# An antibody Fv against MobI(A/C)

A histidine on a strand of MobI(A/C), a conjugative transfer protein from Comamonas jiangduensis, lies against the antibody's long CDR-H3 loop. All structures and binding outcomes here are a computer model's predictions, with nothing measured in the laboratory.

Target: MLYHDRSSLLADLALRASTATSQLESILTLPYKQRGDFQEEVESSEFTKVINQLLEYEKCIIRLKAEALCTEYRNQLEEHYLENPHENKTFLYCHVRTKLNNVSIFWFKQRVIPKHKLKTDTSQSAFTQYIRKGTSDKYDLKFASRESVEVKALISYYEEKFAELRSRLTVIGKIKRSIAKTNKA

Starting Fv: VH: EVQLVESGGALVQPGRSLRLSCAASGFTFSDYIMHWVRQAPGKGLEWVSGIKSDGSTAGYADSVKGRFTISRDNAKNSLYLQVNSLRAEDTALYYCVKRDLFIMPDPDDDGGGVYWGQGTLVTVSS VL: DIVMTQFPLSLPVTPGEPASISCRSSQSLSDGDNPVLLDWYLQKPGQSPQLLIYLVSNRASGVPDRFSGSGSGTDFTLKISRVEAEDVGVYYCMQSRVGYTFGQGTRLEIK

Here is the predicted structure of the unmutated complex.
């Protein structure tokens, strides 16, 4: 179970880091000639490898959380319409896309191509349209401006949670780029 | 895999009551709206009732309003339908249903599904 | 309530031939450029219903591509390009725009 293994993994890494720090501190109490063959290049490479692995693990956790929130949102919408069966239903949804090692959390709308633009035998052609976020970690909720007060509140609630997750993904990206710069030959 | 198993159907006289149950497994039951749909012998399908994930609000078809009560126990992964003041026209196979449908932007992603139990038969006759 | 009416109620078909089932709603299910909340179900003999098509034209997971759906407004169609023996059963359309209402069913049988 991924969530159960995270606690054990972090505890093991904390113990290993503590042990390695204690060993290094012991070495530093010795005169330089007695410190053995310590190789900073090897240590820097191992450090970078472990950090990158932790960052990838954290991205997977964020992806799992984001996907769960997308499912919760859909269920909350359906619950709202159970209470309000005559309200016009929204087709605004959220989705987690994974491409080129990137995790993206975005809103999209399901739509139908207008009949005057159809050239096929199909009398309806449904498609999805991603909503632009720009460079910010948080959407401008203008795309939901025509929804009911209750649906707007629901979208706002989940977007706050997504924005937090996007902020964490942004930080991960910055850390990975910084590490890559330190490893240039 | 999603599994829904209904029980509690019986042969009863008009005016009597029954409690139908549905045991759910293979998904996080407490996250989803659940529904009852019924099918009279040799007839089509009729939506009966639905209930929010936390059990706080329920919807009913006009034909059963005031007589049927839907409920759930999320700790037991169980859905219930209390069917009171039964009439001959309530004779039907009662299905437990889980529905979660939408179009995914990525064509490889699953857009959810609709899952039905095997049904439990209620027969109302004098 | 929105009433769903299916045609035909009985459809005998020779294996390998196409089949077409119509469904009509008492009110338009269209809402501007929003998708139409119209689904199709198949109930095979002795089984529970299973989803075939949702939102007019989207095949459910595991449904063969010989099944297709189309329509708008009040008129909807399910097509089977080449009927197989396993396709026998009763087909239902369902709307979910206002509550949930099924058509009366179309029984597809092999001649």
């Amino acid at each position: 179970m991924l969530y159960h293994d995270r606690s054990s993994l972090l505890a093991d890494l904390a113990l290993r880091a503590s042990t390695a720090t204690s060993q290094l501190e012991s070495i530093l109490t010795l005169p330089y000639k007695q410190r053995g063959d310590f190789q900073e290049e090897v240590e820097s490479s191992e450090f970078t490898k472990v950090i990158n692995q932790l960052l990838e693990y954290e991205k997977c956790i964020i992806r799992l959380k984001a996907e769960a929130l997308c499912t919760e949102y859909r269920n909350q919408l359906e619950e709202h319409y159970l209470e309000n069966p005559h309200e016009n239903k929204t087709f605004l949804y959220c989705h987690v896309r994974t491409k080129l090692n990137n995790v993206s959390i975005f809103w999209f709308k399901q739509r139908v191509i207008p009949k005057h633009k159809l050239k096929t035998d199909t009398s309806q052609s449904a498609f999805t349209q991603y909503i632009r976020k720009g460079t910010s970690d948080k959407y401008d909720l203008k795309f939901a401006s025509r929804e009911s007060v209750e649906v707007k509140a629901l979208i706002s609630y989940y977007e706050e949670k997504f924005a937090e997750l996007r902020s964490r993904l942004t930080v991960i990206g910055k850390i990975k780029r910084s590490i890559a710069k330190t490893n240039k030959a | 895999e999603v599994q829904l198993v209904e029980s509690g159907g019986a042969l009863v006289q008009p005016g009597r009551s029954l409690r139908l149950s549905c045991a759910a497994s293979g998904f996080t039951f407490s996250d989803y709206i659940m529904h009852w749909v019924r099918q009279a012998p040799g007839k089509g399908l009729e939506w009966v009732s639905g209930i929010k994930s936390d059990g706080s609000t329920a919807g009913y078809a006009d034909s059963v309003k005031g007589r049927f009560t839907i409920s759930r126990d999320n700790a037991k992964n169980s859905l219930y339908l209390q069917v009171n003041s039964l009439r001959a026209e309530d004779t039907a196979l009662y299905y437990c249903v889980k529905r979660d449908l939408f179009i995914m932007p990525d064509p490889d992603d699953d857009g959810g599904g609709v899952y039905w139990g095997q049904g439990t038969l209620v027969t109302v006759s004098s | 309530d929105i009433v769903m009416t299916q045609f035909p109620l009985s459809l005998p078909v020779t294996p390998g031939e196409p089949a077409s089932i119509s469904c009509r709603s008492s009110q338009s299910l269209s809402d501007g450029d929003n998708p139409v909340l119209l689904d199709w179900y198949l109930q095979k003999p002795g089984q529970s219903p299973q989803l075939l098509i949702y939102l007019v034209s989207n095949r459910a997971s595991g449904v063969p591509d010989r099944f297709s759906g189309s329509g708008s407004g009040t008129d909807f169609t399910l097509k089977i390009s080449r009927v197989e023996a396993e396709d026998v059963g009763v087909y239902y359309c369902m709307q979910s725009r206002v509550g949930y209402t099924f058509g009366q069913g179309t029984r597809l049988e092999i001649k």

Numbering runs sequentially along each chain, without an antibody numbering scheme. Each mutant is built on and compared with the template, the best design so far.

## The outer CDR loops

Q: What do light-chain L37I and G99A do?

A: The mutant ranks worse and is dropped. In CDR-L1, Ile37 rests against target Lys89 and Phe91 as leucine did, and position 99 in CDR-L3 still only grazes target Pro85. These contacts leave the decline unexplained.

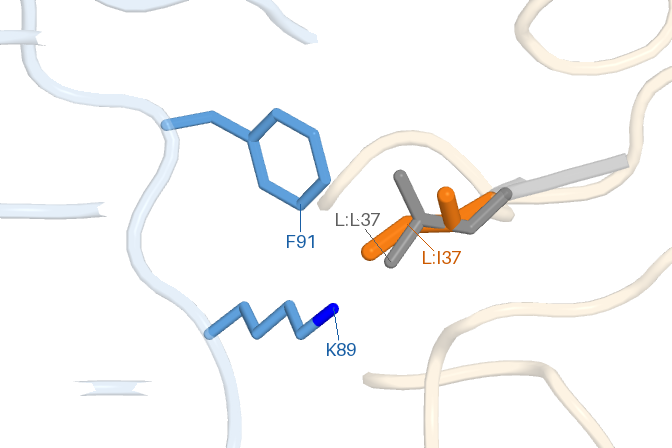
Light-chain L37I near target Lys89 and Phe91, with the old side chain gray, the new one orange and target residues blue. The close-ups each come from a single predicted structure, whose polar contacts are dashed; a bond that most other predictions lack is treated as absent in the text.

Q: How do heavy-chain D31S and Y32F fare in CDR-H1?

A: They rank better and enter the template. Ser31 keeps the backbone hydrogen bond to target Asn75, while Phe32 stays against target Thr71 but leaves Asn75. This helix may suit a less polar partner, though neither mutation is tested alone.

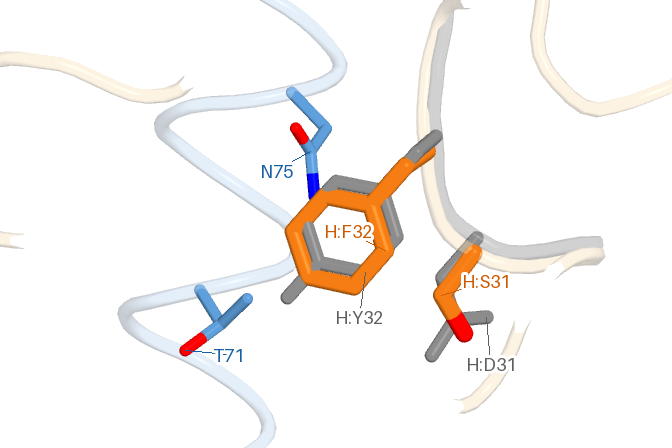
Heavy-chain Y32F and D31S near target Thr71 and Asn75.

## CDR-H3 and the neighbouring light-chain loops

Q: What about heavy-chain F32S with P105S?

A: This pair ranks worse and is discarded. Ser32 loses target Thr71. Pro105 nestled among target His95, Phe106, Phe108, Thr128 and Tyr130, whereas serine only skims Gln110 and Thr128. The small polar side chains probably cannot replace the rings' packing.

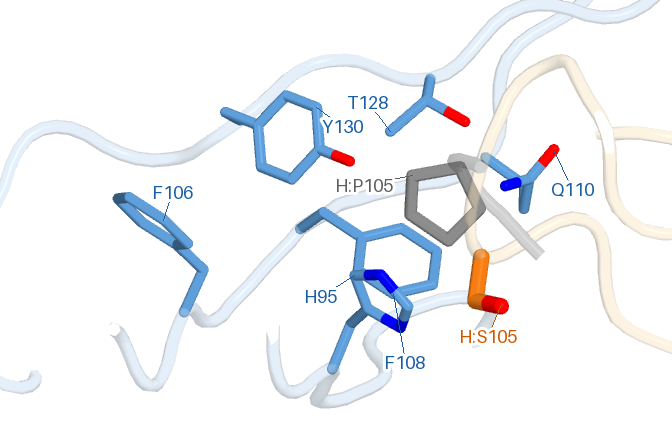
Heavy-chain P105S with target His95, Phe106, Phe108, Gln110, Thr128 and Tyr130.

Q: What happens with heavy-chain D100P?

A: It ranks worse, so Asp100 stays. The salt bridge to target Arg74 disappears, the pose shifts, and heavy-chain Ile103 loses its backbone hydrogen bond to target Gln110. Uncharged, rigid proline likely both removes an anchor and reshapes CDR-H3.

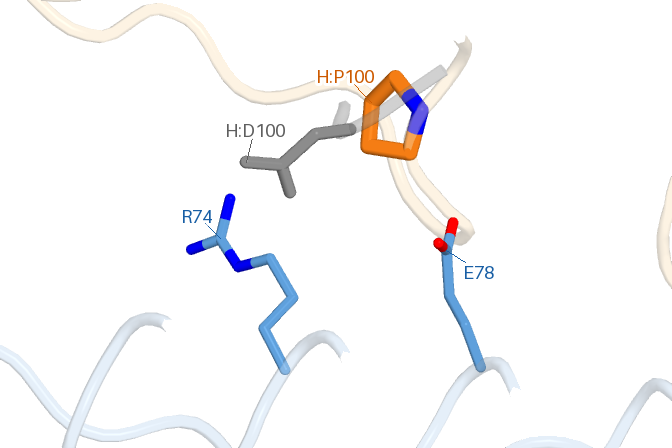
Heavy-chain D100P near target Arg74 and Glu78.

Q: How does the template take light-chain L37W and S96W?

A: The mutant ranks far worse and is set aside. Both tryptophans add packing against target Lys89, and the old contacts at these positions persist, but heavy-chain Asp106 loses its hydrogen bond to target His95. Two bulky rings may disturb the neighbouring loops.

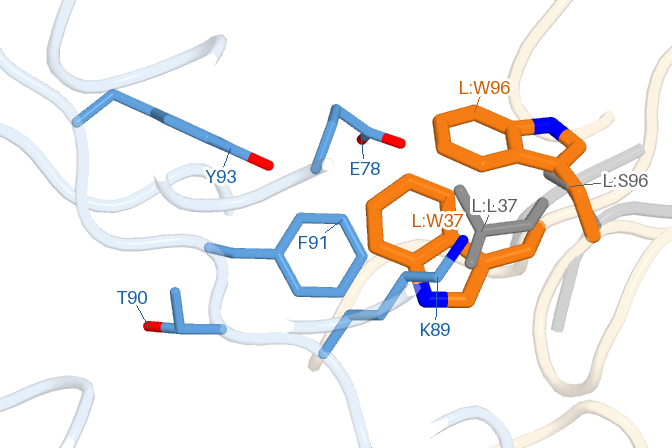
Light-chain L37W and S96W with target Glu78, Lys89, Thr90, Phe91 and Tyr93.

Q: And light-chain N58F, in CDR-L2?

A: It ranks about the same and is not adopted. Asparagine just brushed target Ala126, while phenylalanine lies against Gln124 and Ala126. That gain may be offset in CDR-H3, which loses the Ile103 hydrogen bond to target Gln110 and Met104's packing against target His95.

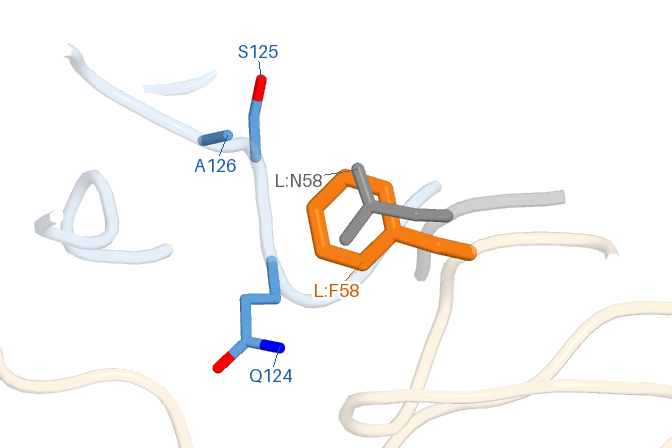
Light-chain N58F near target Gln124, Ser125 and Ala126.

Q: What follows from heavy-chain R99L?

A: It ranks far worse, and the template stands. Arg99 has only a glancing contact with target Glu78, yet with leucine the model finds no reliable pose. Arginine may support CDR-H3 from its base or complement the nearby acidic helix.

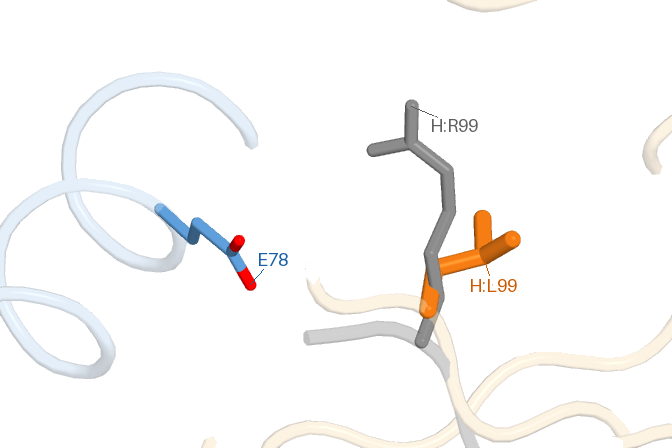
Heavy-chain R99L near target Glu78.

Q: Where do light-chain L37F and N58V place?

A: Together they rank worse and are left out. Phe37 adds target Lys89 to leucine's contact with Phe91, and Val58 stays marginal beside target Gln124 and Ala126. The contacts offer no clear cause.

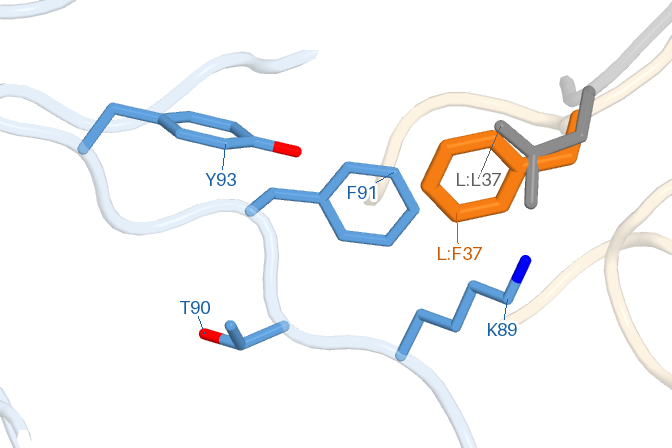
Light-chain L37F with target Lys89, Thr90, Phe91 and Tyr93.

Q: What comes of heavy-chain F102D and D106H with light-chain V98L?

A: The trio ranks far worse and is rejected. Asp102 replaces packing against target Arg74 with a salt bridge, but heavy-chain Asp100 loses its own, suggesting competition. His106 keeps the hydrogen bond to target His95 and adds one to Val96's backbone, while heavy-chain Met104 and Pro105 come away from His95. Leu98 meets target His86 as valine did. The new bonds seem to displace established contacts.

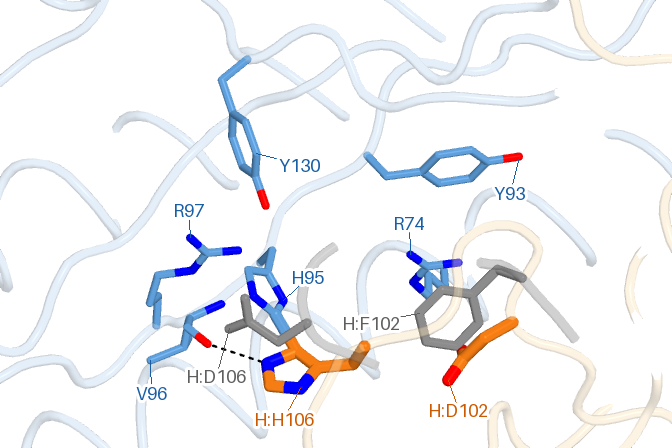
Heavy-chain D106H and F102D with target Arg74, Tyr93, His95, Val96, Arg97 and Tyr130.

## CDR-L1 and the heavy-chain loops

Q: What is the effect of light-chain D33S and P35T?

A: The mutant ranks far worse, so both original residues stay. Ser33 loses aspartate's salt bridge to target Arg111 and its backbone pairing with Val112. Thr35 keeps target Phe91 but trades Gln110 and Arg111 for Val112. This basic stretch plausibly favors an acid on a proline-stiffened loop.

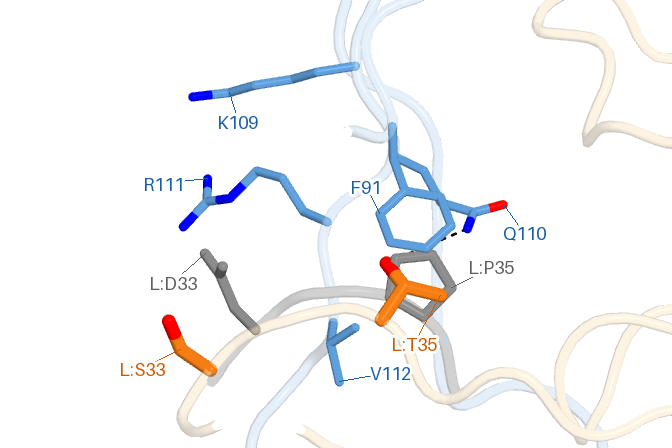
Light-chain P35T and D33S with target Phe91, Lys109, Gln110, Arg111 and Val112.

Q: How about heavy-chain I33V and F102L with light-chain G32Y?

A: This combination ranks better and becomes the template. The smaller Val33 keeps target Glu78 and exchanges Leu82 for Glu79. Leu102 lacks phenylalanine's steady contact with target Arg74, and Tyr32, replacing a glycine that grazed target Val112, only brushes Val112 and Pro114. Nothing here singles out the helpful mutation.

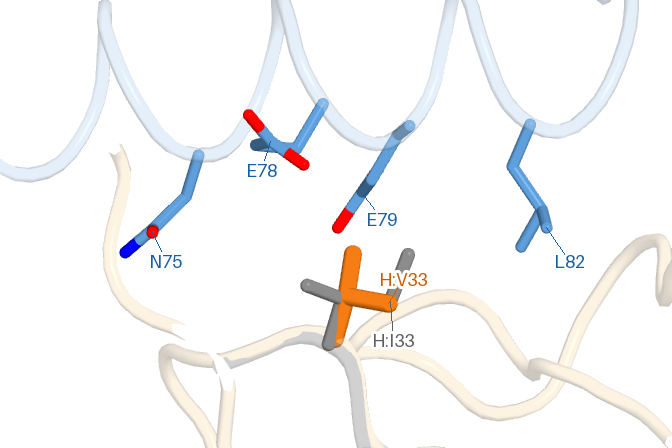
Heavy-chain I33V near target Asn75, Glu78, Glu79 and Leu82.

Q: What does heavy-chain R99P do?

A: It ranks far worse and goes no further. Proline loses arginine's faint contact with target Glu78, which seems too little to explain the drop. As with leucine, lost charge or loop support may be responsible.

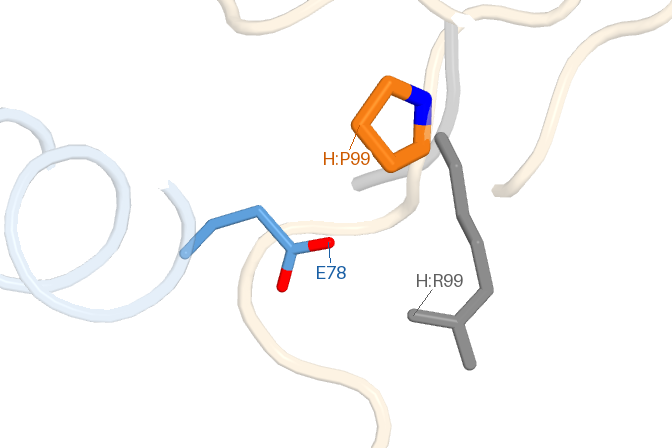
Heavy-chain R99P near target Glu78.

Q: How do heavy-chain P105I and light-chain L37E perform?

A: They rank far worse, leaving the template unchanged. Pro105 has no steady target contact in this template, whereas isoleucine meets target Phe108 and Gln110. Glu37 keeps leucine's partners and adds a salt bridge to target Lys89. Those gains cannot explain the result, so proline's hold on loop shape or leucine's fit may matter more.

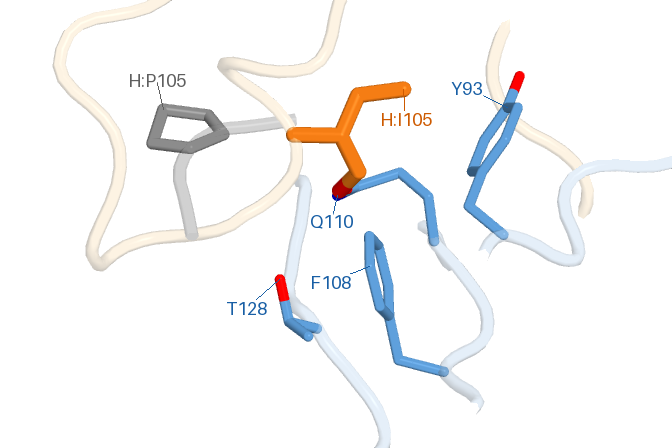
Heavy-chain P105I, with the old binder overlaid on the new pose, near target Tyr93, Phe108, Gln110 and Thr128.

## CDR-L2 and the central loops

Q: What about light-chain V56A?

A: It ranks better and is carried forward. Neither valine nor alanine touches the target steadily. Elsewhere, light-chain Tyr32 reaches target His116, light-chain Asp33 gains a salt bridge to target Lys109, and heavy-chain Pro105 regains target Thr128. The smaller side chain may let adjacent loops settle.

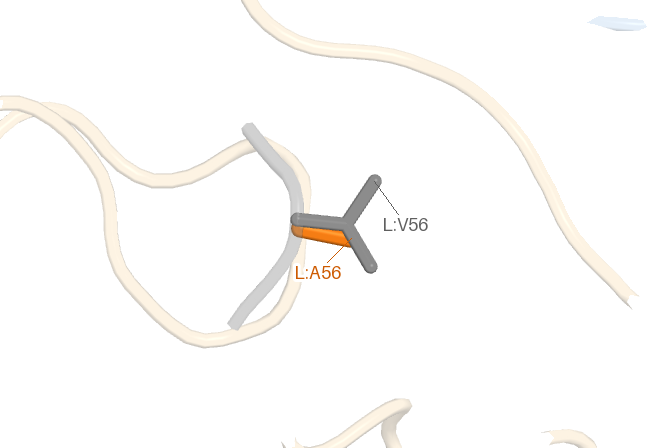
Light-chain V56A, with no target residue close enough to draw.

Q: What results from heavy-chain S53K and I103F with light-chain R97T?

A: The mutant ranks far worse and is not kept. Lys53 retains the backbone hydrogen bond to target Glu79 but loses serine's side-chain one. Phe103 moves from target Ala126 and Thr128 to Tyr93 and Phe108, losing the backbone bond to Gln110. Heavy-chain Asp100 and Leu102, both engaging target Arg74 in this template, let go. Position 97 remains peripheral. The larger ring may dislodge CDR-H3, though it is not tested alone.

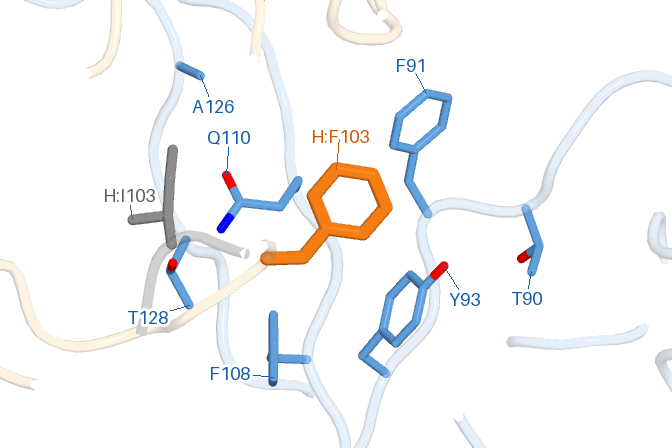
Heavy-chain I103F with target Thr90, Phe91, Tyr93, Phe108, Gln110, Ala126 and Thr128.

## What the target wants

The best design carries heavy-chain D31S, Y32F, I33V and F102L with light-chain G32Y and V56A. It ranks far better than the start, with a confidently predicted interface.

Final Fv: VH: EVQLVESGGALVQPGRSLRLSCAASGFTFSSFVMHWVRQAPGKGLEWVSGIKSDGSTAGYADSVKGRFTISRDNAKNSLYLQVNSLRAEDTALYYCVKRDLLIMPDPDDDGGGVYWGQGTLVTVSS VL: DIVMTQFPLSLPVTPGEPASISCRSSQSLSDYDNPVLLDWYLQKPGQSPQLLIYLASNRASGVPDRFSGSGSGTDFTLKISRVEAEDVGVYYCMQSRVGYTFGQGTRLEIK

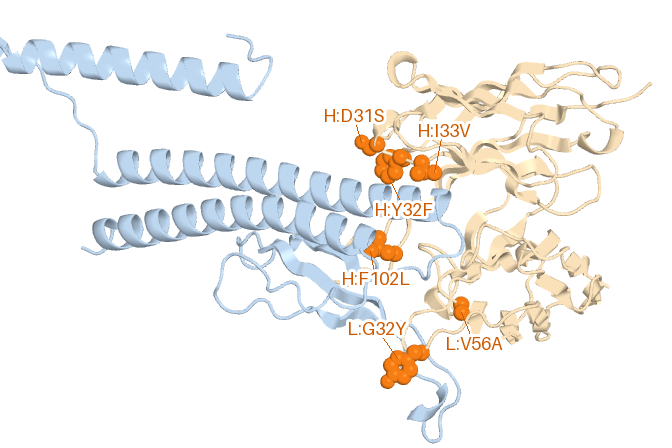
The final complex, with the target pale blue, the binder pale orange and side chains that differ from the start as orange spheres.

In the heavy chain, the predictions favor nonpolar Phe32 and Val33 against the target helix, with Ser53 hydrogen bonding to target Glu79 and Lys52 pairing with target Glu83. CDR-H3 does best with Arg99 at its base, acidic Asp100 facing target Arg74, aliphatic Leu102 and Ile103, and Pro105 and Asp106 beside target His95.

In the light chain, they favor acidic Asp33 for target Lys109 and Arg111, Pro35 and Leu37 against target Phe91, and a small residue at 56.

They disfavor replacing heavy-chain Arg99 or putting proline at 100. Combinations that remove either proline, replace light-chain Leu37 or add a second acid beside target Arg74 also rank worse. Extra contacts alone are a poor guide to predicted binding at this site.